Engineer: What surface does this antibody Fv cover on Prp, the ribosomal processing cysteine protease from Bacillota? Here are the sequences.

Target: MIKITIFKDRNGYIERYKVSGHAGYGIKGKDIVCAAVSALAQTTLISLVEVCDLPENKIDYVLDEEKGVLDVTLSKTIDISIRTKTEIVLKTLEVGIKSILEGYPEYITLKYREV

Starting binder: VH: EVQLVESGGGLVQPGGSLRLSCAASGFDSRLFNMNWVRQAPGKGLEWVGEINNVVRKYTTHYAESVKGRFTISRDDSKNSLYLQMNSLKTEDTAVYYCARGLPSEKDGGYTYSGVDPWGQGTTVTVSS VL: DIVMTQTPLSLSVTPGQPASISCKSSQSLVNSFGRNLLNWVLQKPGQSPQRLIYEGNNRASGVPDRFSGSGSGTDFTLKISRVEAEDVGVYYCMQDLEYLTFGQGTKLEIK

The predicted pose of the binder on its target:
């Protein structure tokens, strides 16, 4: 089971996303879902830096291939002009995860947390 | 299926230059730091330097013993890592490994992880 | 610079007996997330290094459960509950908090 958690602040802005449980292969259907989630989650991280111009001191991430974890956190102190761009990218991730969930509900879960 | 393969080792005279390559496969190199680690004959492992990933803007760091003489670069479009070695000394004689890591806490503190995988190594011999 | 000190530097063990290797760092290896950035690496004869343990106590994929890591901060231990012939080689502790620094290595031999 691939687990995605999206963490939103009180205003609905996405401050963190965590993907876990995408380790392993050889199960038909799960390999496709793992690849899709990994591509979305990793591309989102790269886009926050390269597309949104998020400063390196305003983002943290944990990557653990053995445990299948990618956990990305944004600083609460981001300029509004950058925040506007990061929200577009992060909501695009959310849309992508929901699309995968609709097609493969037995392999993926999406949960929300308030921070 | 994650692999690193070094090449470019050989025999070179003191004061000479040599360029090592490391070909990566089975992973997206843009998310990882890459390291060069060497091992002199009969000795332990010694870190040579690193190059950071896209999140850390590809910054490089070097062991004091090689600063100013060695340059690390990478080409993520080719999944490749390079080590340019100039002004070689006899004490640079070693097997050179490339090894995949993650950004260190000192350079921004984003993340951590063990170093894996390691390449098979390529031998550099510096003698007259 | 973080200095890593391993003891012992050489270990000779009867097959089936336990082995223990100590690693001490010159400063805490705990990162800002509370994780110990201490690794154990094995170099078997004629082979390149391979990861055994990461973050102090996590076994890498494919590592037998007779290997275990413990400790925190500055003091770490690798234990092999029952040594087998395939375990021979040189064991290094390595920190990855600030660049990479290796211990001197511990050569494990079978009696």

Analyst: It covers a helix bearing Q42, L45, I46, V49 and E50, a strand through Y61, V62 and L63, and the acidic pair E65 and E66. Every structure and binding outcome here is computed, not measured. Binder residues are marked HC for heavy chain or LC for light chain, and target residues have no prefix. Numbering runs sequentially along each chain.

Engineer: Each round is compared with the template, the best design so far. Is it correct to say that HC S113→N, in CDR-H3, outperforms the starting template?

Analyst: No, predicted binding is on par. The serine only grazes L63, while the longer asparagine rests against E65 and hydrogen-bonds to its backbone. However, HC Y110 loses its contact with Y61, which may cancel the gain. The change is not kept.

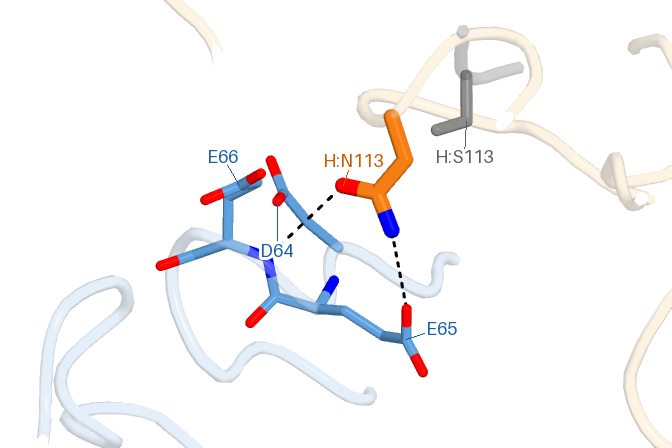
HC S113→N near D64, E65 and E66, with the old binder laid onto the new pose, the old side chain gray, the new one orange and target residues blue. Dashes in these pictures mark polar contacts in a single prediction; the description keeps to bonds found in a majority of the models.

Engineer: How would you tag LC N58→Y, in CDR-L2: better, worse or tie?

Analyst: A predicted tie. Tyrosine lies against K67, which asparagine hardly reaches, and an aromatic ring suits lysine's long hydrocarbon stem. Again, though, HC Y110 comes away from Y61. The template stays as it is.

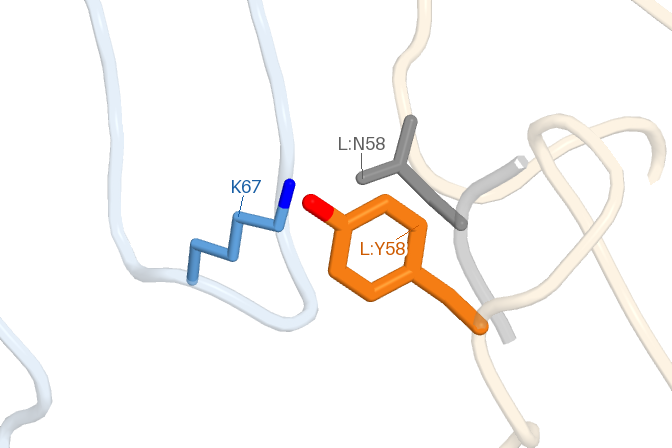
LC N58→Y beside the target's K67.

Engineer: Do HC R30→P and HC F32→V, together in CDR-H1, weaken or strengthen the association?

Analyst: They are predicted to weaken it greatly. In the template, HC R30 leans on I46, and HC F32 on L63 and E65. The variant has no reliable pose, so its contacts are unknown. Proline may distort the loop and valine may underfill the ring's space, but neither can be blamed individually. Both are dropped.

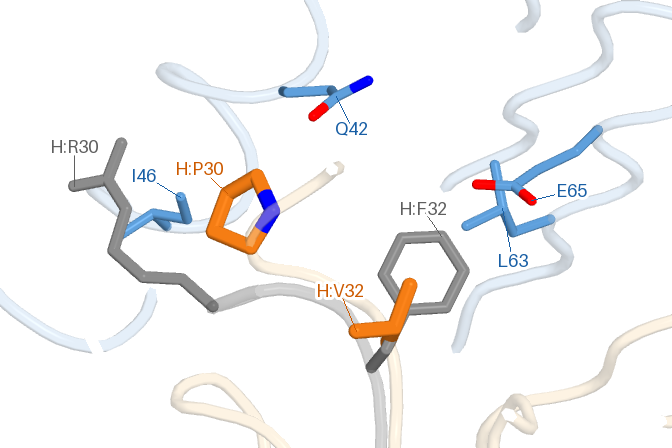
HC R30→P and HC F32→V with the target's Q42, I46, L63 and E65.

Engineer: True or false: HC L31→V, in the same loop, makes a weaker binder.

Analyst: True, predicted binding is far weaker. Leucine nestles against Q42, L45 and I46 while its backbone hydrogen-bonds to Y61, linking helix and strand. The valine variant cannot be placed with confidence. Valine is also hydrophobic, but shorter and branched nearer the backbone, so reach and shape probably matter here. Leucine stays.

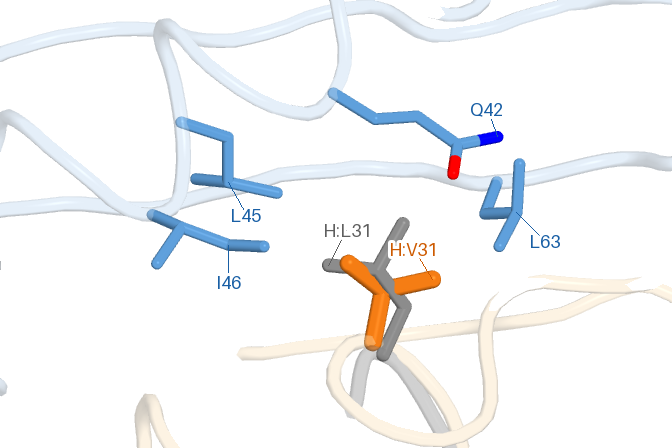
HC L31→V among the target's Q42, L45, I46 and L63.

Engineer: Would HC P103→Q, in CDR-H3, hurt the binder's grip?

Analyst: No, it is expected to improve it, and this becomes the template. The contacts do not explain why. Proline sits against Y61, whereas glutamine only brushes it. The backbone hydrogen bond from LC S61 to E66 disappears, and HC D76 comes near the similarly charged E50. Removing proline's backbone constraint might let the loop settle more comfortably, but that is conjecture.

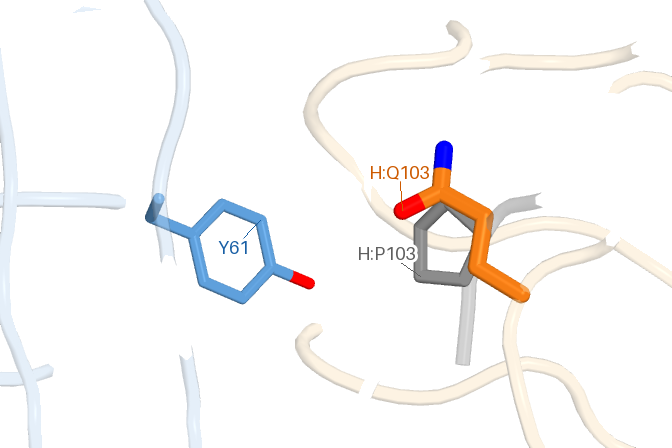
HC P103→Q next to the target's Y61.

Engineer: Relative to that template, does HC M34→I in CDR-H1 with HC K106→H in CDR-H3 give a tighter or looser binder?

Analyst: Tighter, by prediction, and both changes carry forward. HC position 34 has no steady target contact before or after. The lysine has none either, but histidine settles against D60, Y61, V62 and D71 and hydrogen-bonds to the backbone of D71. Its compact, polar ring plausibly suits this partly acidic strand surface, although isoleucine could be helping from within the antibody.

Elsewhere, HC R56 meets E56 and HC D76 leaves E50, while the salt bridges from HC R30 to E50 and LC R51 to E66 are lost.

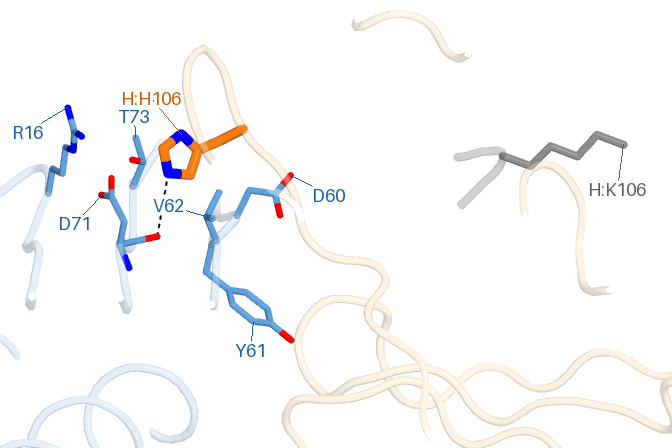
HC K106→H with R16, D60, Y61, V62, D71 and T73, the old binder laid onto the new pose.

Engineer: Is it correct that HC V54→Y in CDR-H2 with HC S104→Y in CDR-H3 outperforms the template?

Analyst: No, it is predicted to underperform by a wide margin. The valine fits against I46, V49 and E50 on the helix, and the serine touches Y61 and hydrogen-bonds to its backbone. No dependable pose emerges with the tyrosines. Either ring might crowd a spot suited to a small side chain, and the pair is discarded.

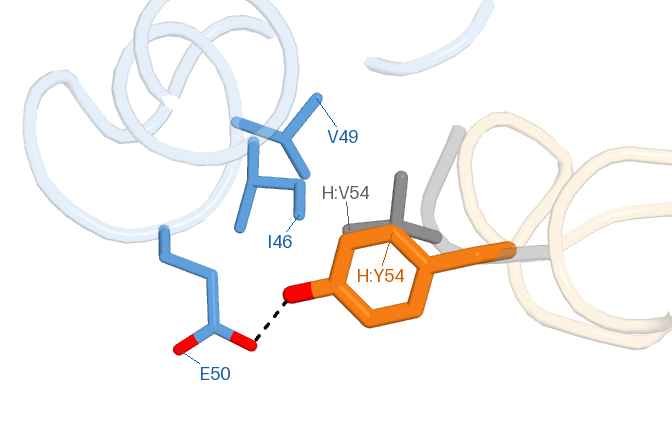
HC V54→Y with the target's I46, V49 and E50.

Engineer: Better, worse or tie for HC R30→W on its own?

Analyst: Far worse in predicted binding, so arginine stays. Its flexible stem lies on I46, and its positive tip can reach E50 in some designs. Tryptophan offers a rigid, uncharged ring, which may suit this mixed surface poorly, though the variant's pose is too uncertain to show that.

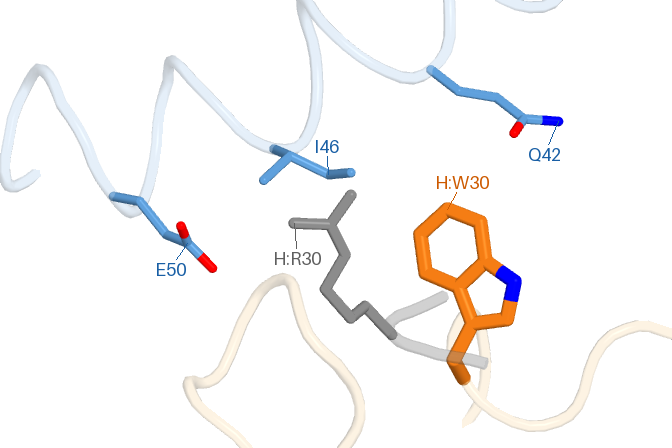
HC R30→W with the target's Q42, I46 and E50.

Engineer: Does HC N53→T, in CDR-H2, weaken or strengthen the association?

Analyst: It weakens the modelled association and is not kept. Asparagine both presses against Y61 and hydrogen-bonds to it, while threonine scarcely reaches it. Threonine can form hydrogen bonds too, but its hydroxyl probably sits too near the backbone to replace the amide. HC R56 also loses its packing and salt bridge with E56, although HC R30 regains its bridge to E50.

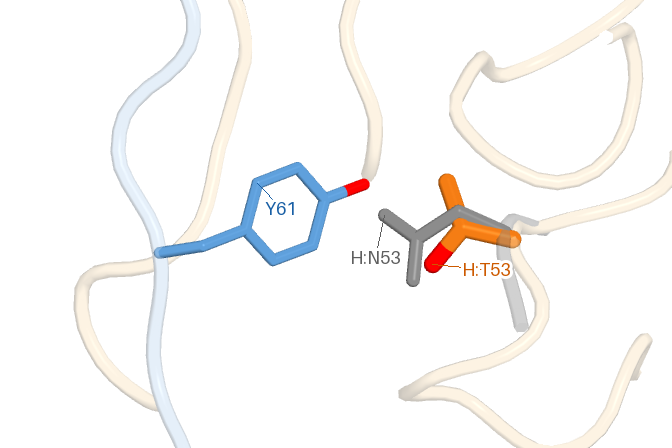
HC N53→T beside the target's Y61.

Engineer: True or false: HC D28→G in CDR-H1 plus HC S104→R makes a weaker binder.

Analyst: True, it is computed to be weaker, and the template stands. The aspartate skims Q42 and I46, and glycine skims only Q42. Arginine gives up the serine's contact and hydrogen bond with Y61 and finds no steady partner. HC R56 parts from E56 and HC L102 from L63, while salt bridges return from HC R30 to E50 and LC R51 to E66. Both rounds that enlarge HC S104 fare worse, suggesting that a small residue fits, but neither isolates it.

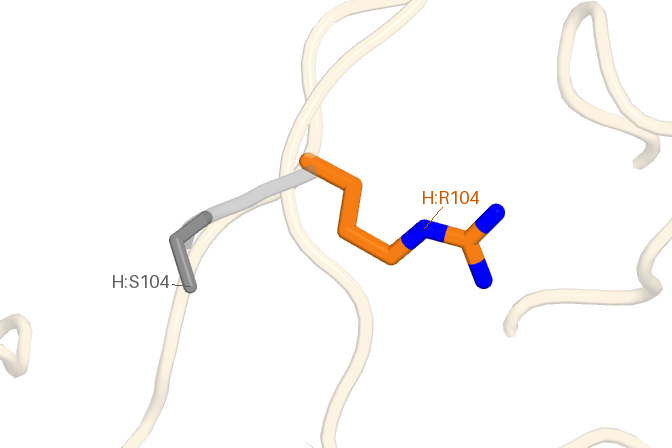
HC S104→R, with the old binder laid onto the new pose and no target residue close enough to draw.

Engineer: Would HC G109→P, in CDR-H3, hurt the grip?

Analyst: No, binding is expected to hold about steady. Glycine grazes V62, and proline makes no lasting contact. HC Y112 picks up D64, while HC L102 loses L63 and HC H106 loses D60 and Y61. The loop seems to accommodate the stiffer residue by trading contacts. The template keeps glycine.

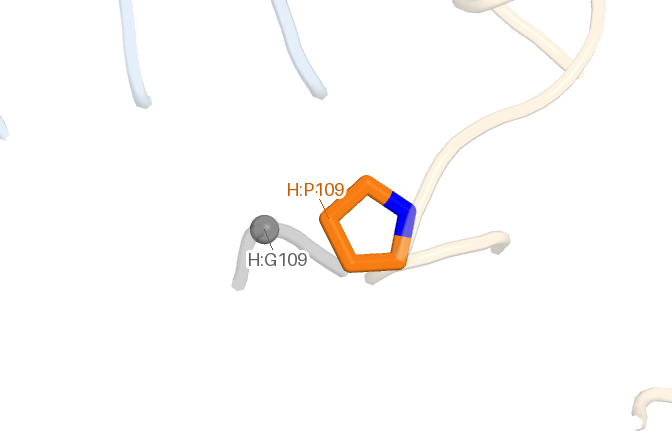
HC G109→P, with the old binder laid onto the new pose and no target residue within drawing range.

Engineer: Is HC V55→F, in CDR-H2, tighter or looser than the template?

Analyst: Much looser, by prediction, so valine remains. Valine touches I59 and Y61, and phenylalanine adds L45, V49 and E56. HC H106 also reaches E56, and HC Y110 forms a backbone-to-backbone hydrogen bond with Y61. But Y61 loses its hydrogen bonds with the HC L31 backbone and HC N53, along with that asparagine's packing. The ring appears to gain surface by disturbing a more valuable arrangement.

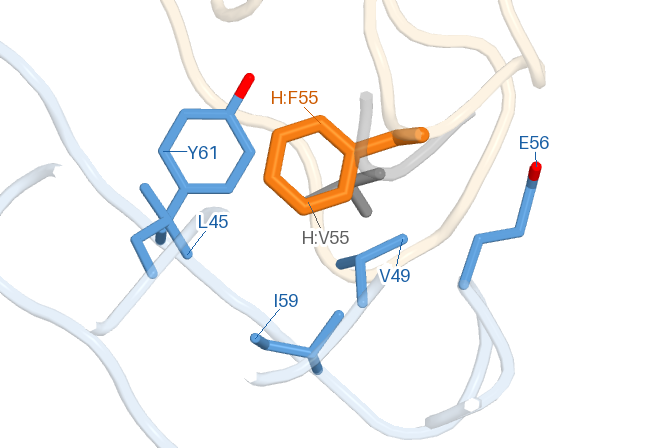
HC V55→F among the target's L45, V49, E56, I59 and Y61.

Engineer: Would it be correct to say that HC R30→F with HC V55→N outperforms the template?

Analyst: No, its predicted binding falls far short, and neither change is kept. There is no trustworthy pose to show what replaces arginine's contact with I46 or valine's with I59 and Y61. Phenylalanine removes a flexible, charged side chain, and asparagine brings a polar amide to a hydrophobic patch. Either could be costly.

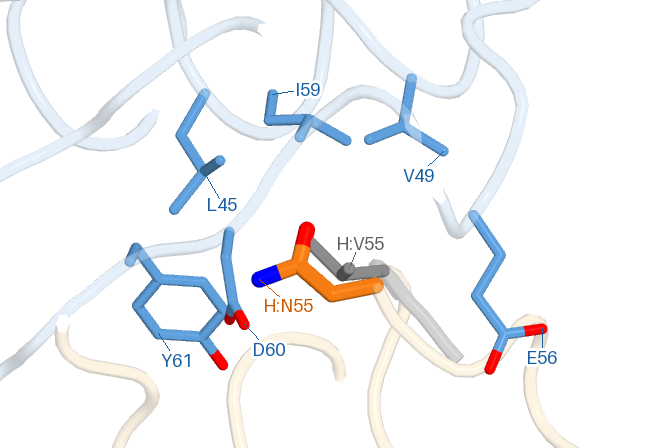
HC V55→N with L45, V49, E56, I59, D60 and Y61, the variant laid onto the earlier design's pose.

Engineer: Which tag fits HC V55→Y with HC T111→Q in CDR-H3: better, worse or tie?

Analyst: Worse, with a large predicted loss, so the template is unchanged. The valine rests on I59 and Y61, whereas the threonine only brushes V62, and the variant's placement is uncertain. Crowding by tyrosine would agree with the phenylalanine result at HC position 55, though glutamine may contribute.

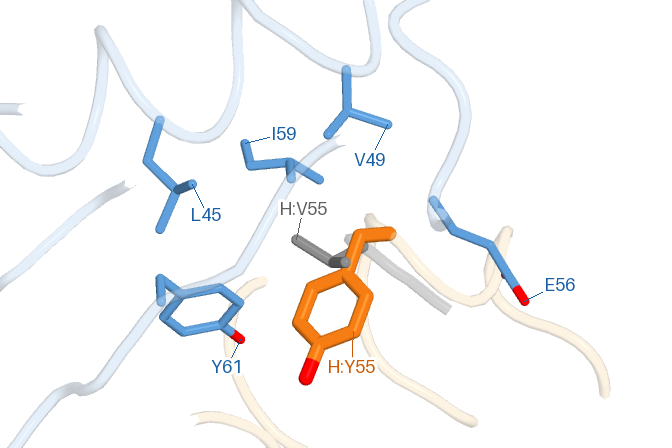
HC V55→Y with the target's L45, V49, E56, I59 and Y61.

Engineer: Does LC D96→S, in CDR-L3, weaken or strengthen the association?

Analyst: It strengthens the predicted association and joins the template. Neither residue holds a steady contact with the target, so the effect looks indirect. HC R30 forms a salt bridge with E50, HC E105 forms one with K18, and HC Q103 hydrogen-bonds to the backbone of L63. Meanwhile HC V54 leaves I46, HC K57 leaves V49 and HC L102 leaves L63. Removing a negative charge may ease the approach to an acidic surface or let CDR-H3 resettle.

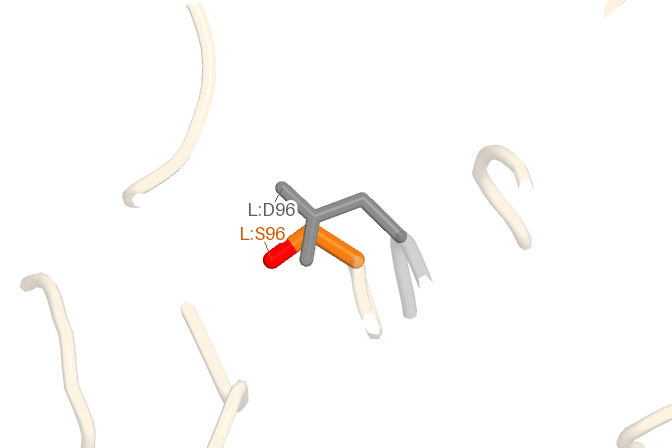
LC D96→S, with no target residue near enough to draw.

Engineer: Which design is best overall?

Analyst: The one carrying HC M34→I, HC P103→Q, HC K106→H and LC D96→S. It is predicted to bind far better than the start, with a confidently modelled interface.

Its sequence: VH: EVQLVESGGGLVQPGGSLRLSCAASGFDSRLFNINWVRQAPGKGLEWVGEINNVVRKYTTHYAESVKGRFTISRDDSKNSLYLQMNSLKTEDTAVYYCARGLQSEHDGGYTYSGVDPWGQGTTVTVSS VL: DIVMTQTPLSLSVTPGQPASISCKSSQSLVNSFGRNLLNWVLQKPGQSPQRLIYEGNNRASGVPDRFSGSGSGTDFTLKISRVEAEDVGVYYCMQSLEYLTFGQGTKLEIK

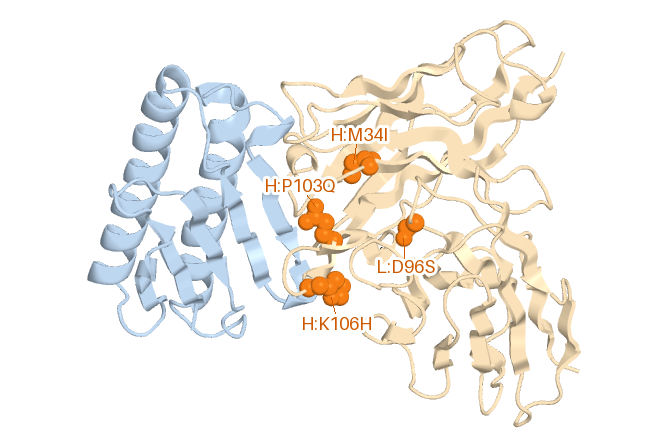
The whole final complex, with the target pale blue, the binder pale orange and side chains that differ from the start as orange spheres.

Engineer: What does this target want from a binder?

Analyst: The predictions favor a heavy-chain interface built around Y61, with hydrogen bonds from HC N53 and the HC L31 backbone, and packing from HC V55 and HC Y110. Hydrophobic side chains should match their spaces: leucine at HC 31 against the helix, compact valines at HC 54 and 55, and probably a ring at HC 32 over L63.

Around that core, they favor complementary charges, pairing HC R30 with E50, HC R56 with D60, HC R100 with E65 and HC E105 with K18. They also favor glutamine at HC 103, neutral serine at LC 96, and HC I34 with HC H106, although neither of that pair is among the final design's main contacts.

They argue against shortening HC L31 or HC N53, putting aromatic rings at HC 30 or 55 and, less certainly, enlarging HC V54 or HC S104. Extra contact is unlikely to pay if it breaks the existing hydrogen bonds to Y61.